Scientist: The target is pyrroloquinoline quinone biosynthesis protein D from Paracoccus sanguinis: MSAALTDDGRATAGRADPSTASPAQAQPPAAGPGMGVTDRPVLPRGVRLHDDRVRGTKVLLGPETALMLDEIGAAIIAEIDGRRDVAEIGAALAGRYGADLDEVLPDIVEFLADMAGRRLVDQA

The starting design is a 63-residue minibinder: PNDLTLRYYDGGKEYTLSKEIVEAFKKWRRGEITAEELLEAAKSESEEAFVLIDLLIAYYREQ

Co-folded model of the target and the binder:
């Protein structure tokens, strides 16, 4: 996670980087709670996946922010049910799209970790 | 929170509403102006402001 500076392994924090502070809009969010394959994602209270039919997009929508999603991001969010962990969600998506789980799971983890850092996904 | 933001995941673009539109949004939330008045103000500022405000109106009407 947050690697000590004693070892130069940037790899530790496997996930969104904690480097921080600065103009809020331009800054990546501070390191949030992370998201690993055994965590169970959930949408925070007040955050929902919104189908914007006027613009033909899916939007992760909260009280102060809207995040326009691409098709893959929307599919990942749509699988969130607060019960399955990330590995289970990944398996379901891999099966649905005929994809190799080992190839897609890292991307799903990265996406969900990013959403967690933005406080748009929590763990149950 | 003072900021209302619209982001695009794939491009990293971000738009934050001006303070003027944020205040108009708060007036709408308090019932002091109509959604039509708020949307007009947002559209005068930018297309992104209009999009975000349109989405937020839908969000709060659903609650």
């Amino acid at each position: 996670m947050s690697a000590a500076l004693t070892d130069d392994g940037r790899a530790t924090a496997g996930r969104a980087d904690p480097s921080t502070a600065s103009p809020a809009q331009a800054q990546p969010p501070a390191a949030g709670p992370g998201m690993g394959v055994t965590d169970r994602p959930v949408l925070p209270r007040g955050v929902r996946l919104h189908d914007d039919r006027v613009r033909g997009t899916k939007v992760l929508l909260g009280p102060e922010t809207a995040l326009m999603l691409d098709e893959i991001g929307a599919a990942i969010i749509a699988e969130i049910d607060g019960r399955r962990d990330v590995a289970e969600i990944g398996a379901a998506l891999a099966g649905r799209y005929g994809a190799d789980l080992d190839e897609v799971l890292p991307d799903i983890v990265e996406f969900l970790a990013d959403m967690a850092g933005r406080r748009l996904v929590d763990q149950a | 929170p003072n900021d209302l933001t619209l982001r695009y995941y794939d491009g990293g673009k971000e738009y934050t509403l001006s303070k003027e539109i944020v205040e108009a949004f708060k007036k709408w939330r308090r019932g002091e102006i109509t959604a039509e008045e708020l949307l007009e103000a947002a559209k005068s500022e930018s297309e992104e402001a209009f999009v975000l405000i349109d989405l937020l109106i839908a969000y709060y009407r659903e609650q």

How does it sit?

Colleague: Every structure and binding outcome here comes from prediction, and none from measurement. The binder's first strand pairs with the target's backbone at A66 and M68. Its third helix lies across target V59, L61 and P63, with binder D54 and E62 forming salt bridges to target R55 and R48.

Scientist: The first mutant combines L4Y and Y59N. Binder L4 touches target E64, while Y59 covers the target's G46 and L61 to P63. What happens?

Colleague: The predicted interaction stays about level, so the start remains the running best. Y4 hydrogen-bonds to target E64, and N59 to target G46, G62 and R48. However, the ring's broad coverage goes, and binder T5 loses some hydrogen bonds, so the changes may cancel.

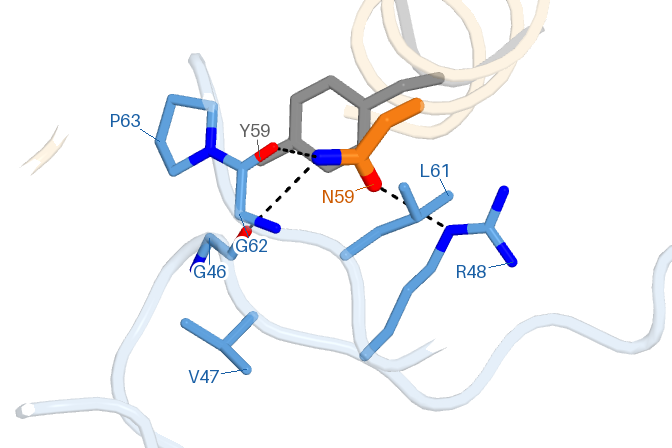
Y59N near target G46, R48 and L61 to P63, with the old side chain gray, the new one orange and target residues blue. The close-ups each come from a single predicted structure, whose polar contacts are dashed; some don't hold up in repeat predictions, and the text doesn't count them.

Scientist: What about R7E with Y8M? Binder R7 pairs with the target strand but sits near the like charge of target R118, and Y8 rests on target M68.

Colleague: No real change is predicted, and neither is kept. E7 preserves the backbone pairing and forms a salt bridge with R118, while M8 still meets M68. An exposed salt bridge may earn little, since water already satisfies both charges.

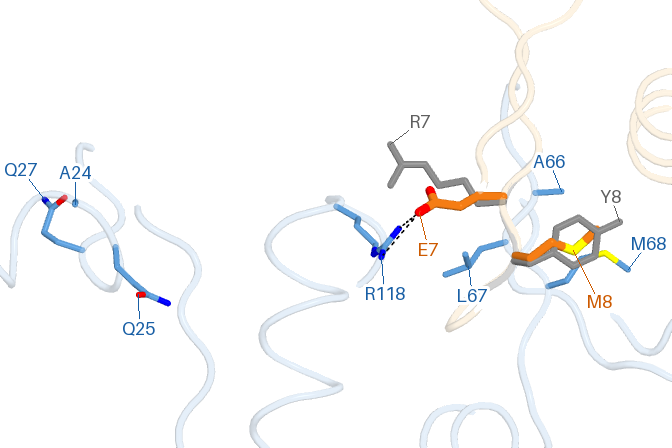
R7E and Y8M beside target A66, L67, M68 and R118.

Scientist: Binder V51 lies against target R55. How does V51I fare?

Colleague: It brings a predicted gain and becomes the running best. I51 touches the same arginine, and its extra carbon plausibly covers more of that side chain's nonpolar stem. Binder P1 comes away from target E64, apparently at little cost.

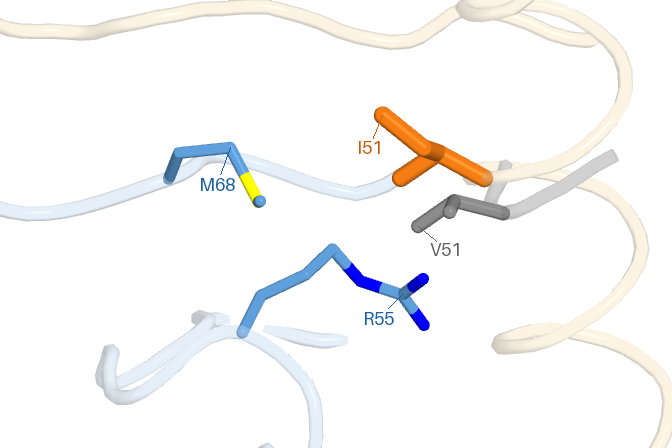
V51I with target R55 and M68.

Scientist: Take D10N and L56I. Binder D10 is near the similarly charged target D70, and L56 contacts target E64.

Colleague: The modelled interaction gets weaker, so both are dropped. N10 replaces the repulsion with a hydrogen bond to D70, and I56 still touches E64. The contacts don't explain the loss, and this mutant cannot separate the mutations.

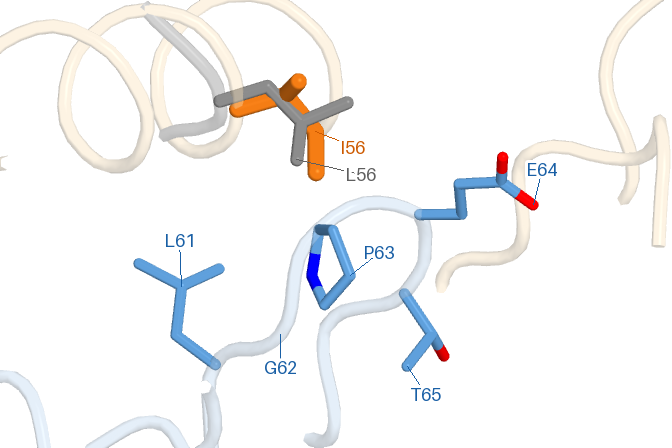
L56I beside the target stretch from L61 to T65.

Scientist: Suppose I51V is paired with L56F, changing the binder residues that meet target R55 and E64.

Colleague: That gives a predicted loss, and I51 and L56 stay. V51 still meets R55, and F56 reaches target T65 as well as E64, while binder T5 loses a backbone hydrogen bond to T65. The ring may crowd that spot, but undoing V51I could account for the loss by itself.

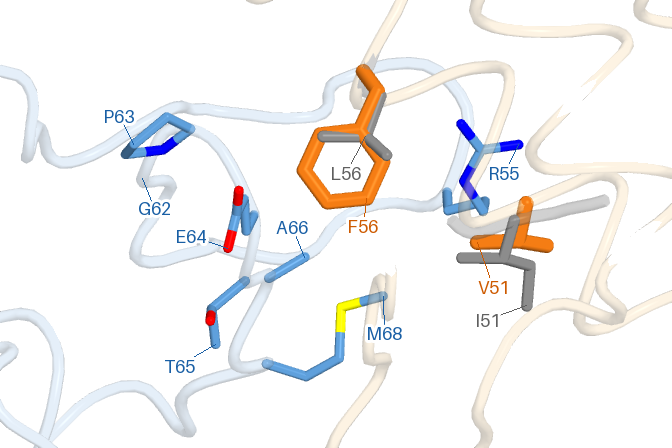
L56F and I51V with target R55, E64 and T65.

Scientist: And Y8R, L52M and Y60H? Binder Y8 lies on target M68, L52 only grazes target A66, and Y60 contacts target P63 and hydrogen-bonds to its backbone.

Colleague: The predicted loss is large, and the running best stands. R8 and H60 keep the old partners and M52 meets target T65, but the binder shifts and T5 loses its hydrogen bonds to target E64 and T65. A charge beside the oily M68 may be unfavorable, though any of these mutations could be responsible.

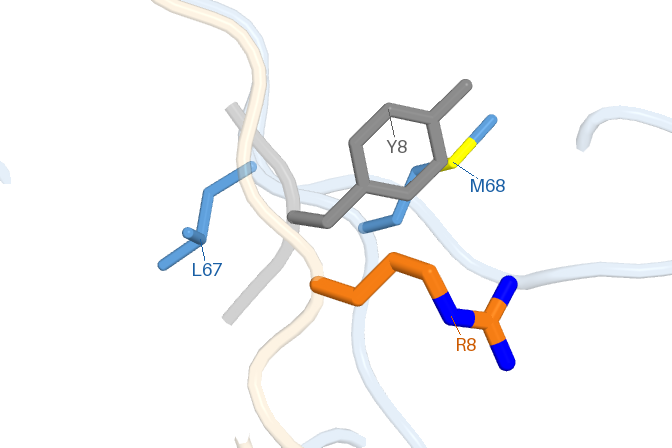
Y8R next to target L67 and M68.

Scientist: How about Y8L, L55Y and A58I? Binder Y8 touches target M68, L55 meets target D52, V59 and L61, and A58 hardly reaches target R48 and H50.

Colleague: Here the modelled interaction gets stronger, and all three enter the running best. Y55 keeps leucine's partners, adds target H50, A66 and M68, and hydrogen-bonds to D52. I58 rests on H50, and L8 spans A66 and M68. The binder shifts, with T5 giving up its hydrogen bonds and R7 gaining a backbone bond to target E64. Fuller coverage of the target's sheet is the likely benefit, although no mutation can be credited alone.

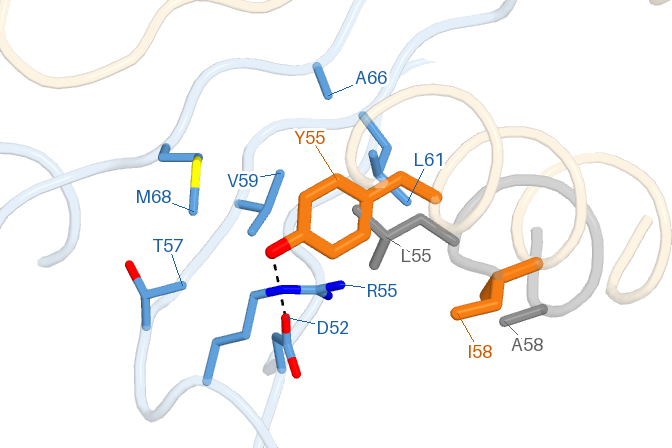
L55Y and A58I over target D52, V59, L61, A66 and M68.

Scientist: Binder L4, L6 and L56 now all touch target E64. What do L4N, L6K and L56W do?

Colleague: They make the modelled interaction much weaker and are discarded. N4 and K6 have no lasting contact with the target. W56 meets target E64 and T65, while binder L52 and Y55 lose target A66. The leucines may form a nonpolar cluster around E64's stem that polar or bulky replacements disrupt.

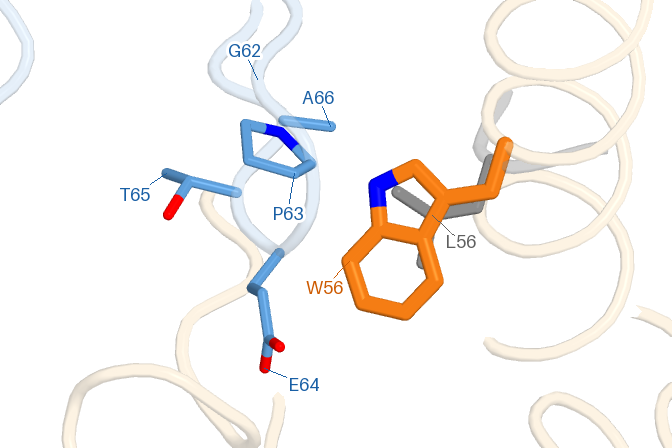
L56W alongside target G62 to A66.

Scientist: Consider R7Q, L8I and Y60F. Binder R7 makes backbone bonds to target E64 and A66, L8 covers target A66 and M68, and Y60 both touches and hydrogen-bonds to target P63.

Colleague: The prediction is essentially unchanged, so none carries forward. Q7 hydrogen-bonds to target T65 and R118 and pairs with A66 and M68, and binder T5 regains its bonds. Against that, I8 makes only glancing contact, F60 lacks the hydroxyl that bonded to P63, and binder Y9 loses its backbone bond to A66. It looks like an even trade.

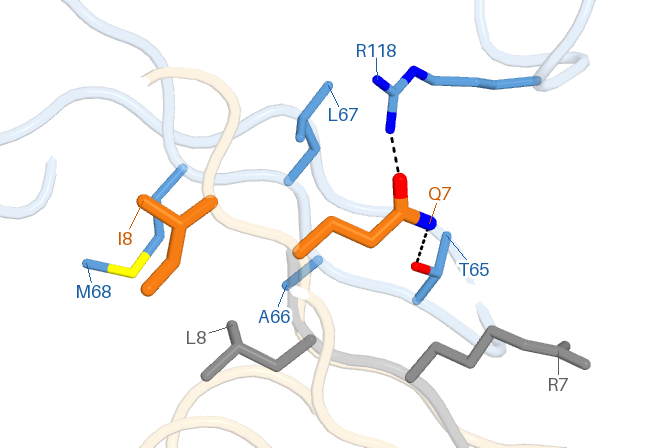
R7Q and L8I near target T65 to M68 and R118, with the old binder laid onto the new pose.

Scientist: Binder D54 forms a salt bridge with target R55. Does D54E matter?

Colleague: Not appreciably in the predictions, so D54 stays. E54 makes the same bridge, probably because a flexible arginine can reach an acid of either length.

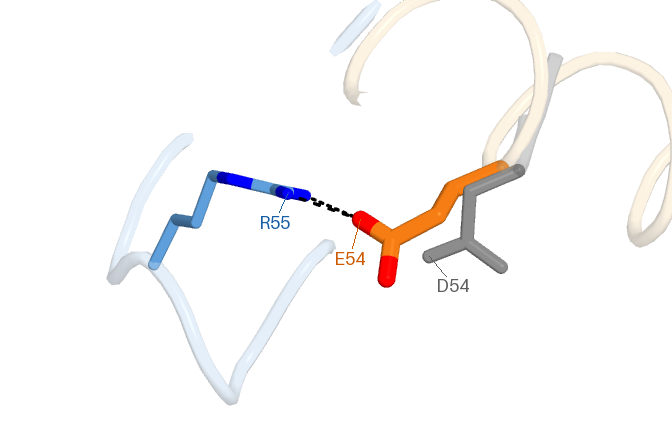
D54E and target R55.

Scientist: What of L56I alone, where the binder's leucine contacts target E64?

Colleague: A predicted loss follows, and leucine is retained. I56 still touches E64, so the contacts offer no explanation. Branching close to the backbone may suit this helix or its packing less well. This mutation could also account for the earlier loss alongside D10N.

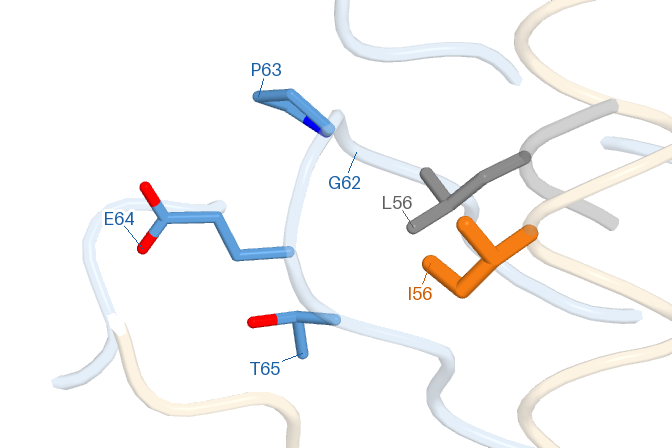
L56I near target G62, P63, E64 and T65.

Scientist: Another mutant has L6K, F50Y and Y55W. Binder L6 touches target E64, F50 skims target R55, and Y55 spreads across the target's sheet, hydrogen-bonding to D52.

Colleague: The modelled interaction gets far weaker, so all are set aside. K6 and Y50 scarcely meet the target. W55 keeps the bond to D52 but loses target H50. The binder moves, and its strand loses contacts with target E64, A66 and M68. The larger ring may be wedging it aside, but L6K also appeared in an earlier large predicted loss, so both are suspects.

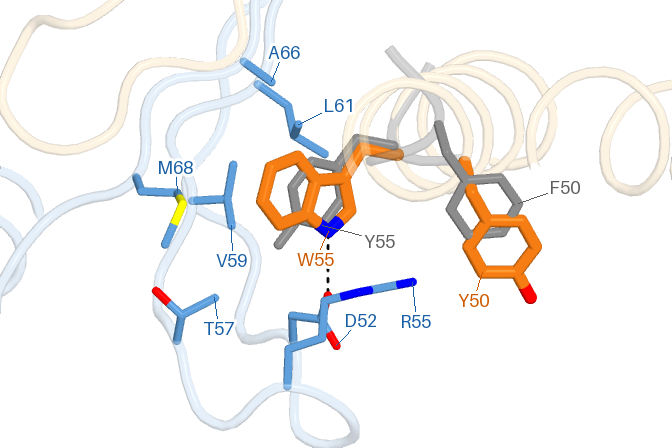
Y55W and F50Y with target D52, R55, V59, L61 and M68.

Scientist: Binder K43, in the second helix, has no regular target partner. What comes of K43R?

Colleague: Predicted binding holds steady, and K43 remains. R43 also stays clear of the target and carries the same charge, so there is little for the interface to register.

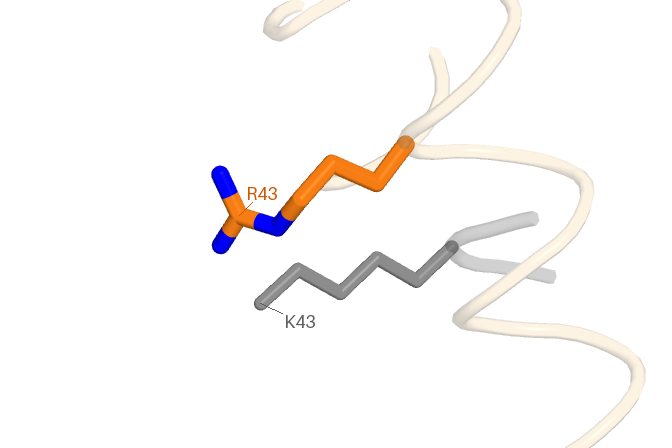
K43R, with no target residue close enough to draw.

Scientist: And T5V with D10V? Binder T5 now only brushes target E64, and D10 lies against target M68.

Colleague: This pair yields a predicted gain and joins the running best. V5 still just brushes E64, and V10 rests on M68. Valine plausibly suits methionine better than an acid does, and T5 had already lost its hydrogen bonds to the target, leaving little to sacrifice. Their separate contributions are unknown.

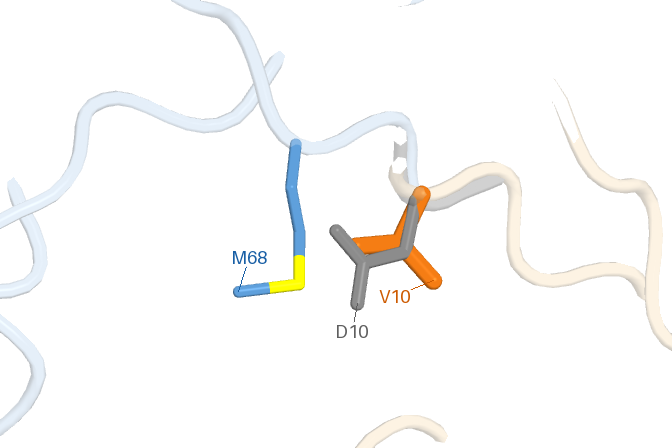
D10V against target M68.

Scientist: What happens with L4I, Y9I and L17P? Binder L4 meets target E64, and L17 has no stable target contact. Y9 pairs with target A66 and M68 while touching T65, L67 and R118.

Colleague: The modelled interaction is much the same, and the running best is unchanged. I4 keeps E64, and P17 stays away from the target. I9 retains the backbone pairing, L67 and R118. Binder E14 gains a salt bridge to R118, while L52 loses A66. Position 9 seems to need its backbone bonds and a hydrophobic side chain more than a ring.

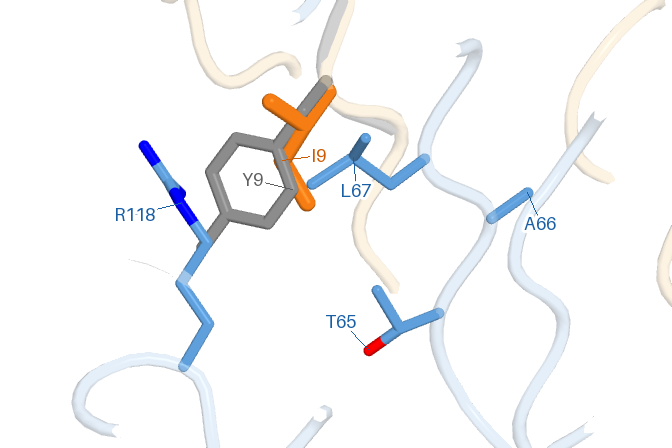
Y9I by target T65, A66, L67 and R118, with the old binder laid onto the new pose.

Scientist: Binder Q63, at the C terminus, makes faint contact with target R48. What does Q63K do?

Colleague: It is neutral in the predictions and is not adopted. K63 has no consistent target contact, so this chain end probably contributes little either way.

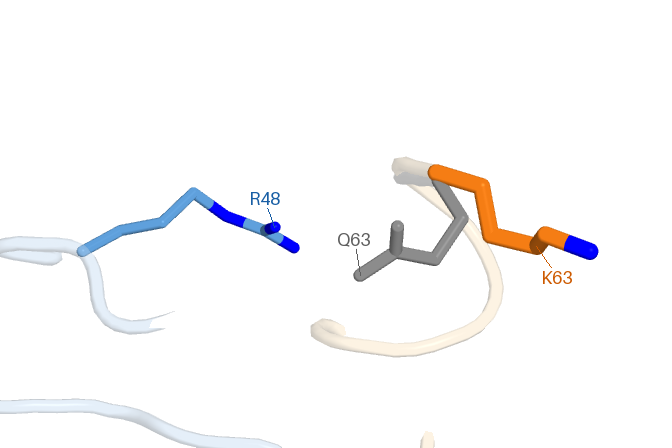
Q63K and target R48.

Scientist: Which design comes out best overall?

Colleague: The one carrying T5V, Y8L, D10V, V51I, L55Y and A58I. Its modelled interaction is much stronger than the start's, and its interface is confidently predicted: PNDLVLRLYVGGKEYTLSKEIVEAFKKWRRGEITAEELLEAAKSESEEAFILIDYLIIYYREQ

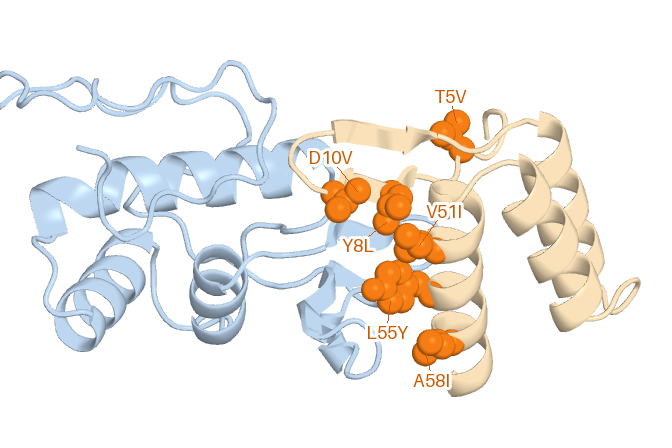
The final complex, with the target pale blue, the binder pale orange and side chains that differ from the start as orange spheres.

Scientist: So what does this target want from a binder?

Colleague: The predictions favor a strand whose positions 7 and 9 pair with the target's backbone between E64 and M68, with aliphatic side chains at binder 8 and 10 against target M68. On the helix, they favor isoleucine at 51 against target R55 and, as part of a combined change, tyrosine at 55 across the sheet with isoleucine at 58 on target H50. Binder Y59 and Y60 cover the target's P63 region, though mutants replacing them can hold level, and acids at binder 54 and 62 meet target R55 and R48.

Around target E64, the predictions favor keeping leucine at binder 6 and 56. Isoleucine at 56 is disfavored on its own. Aromatics at 56, lysine at 6, arginine at 8 and tryptophan at 55 also warrant caution, though they appear only in combinations. Extra salt bridges and hydrogen bonds bring no clear predicted gain here, while the favored changes mostly add nonpolar coverage.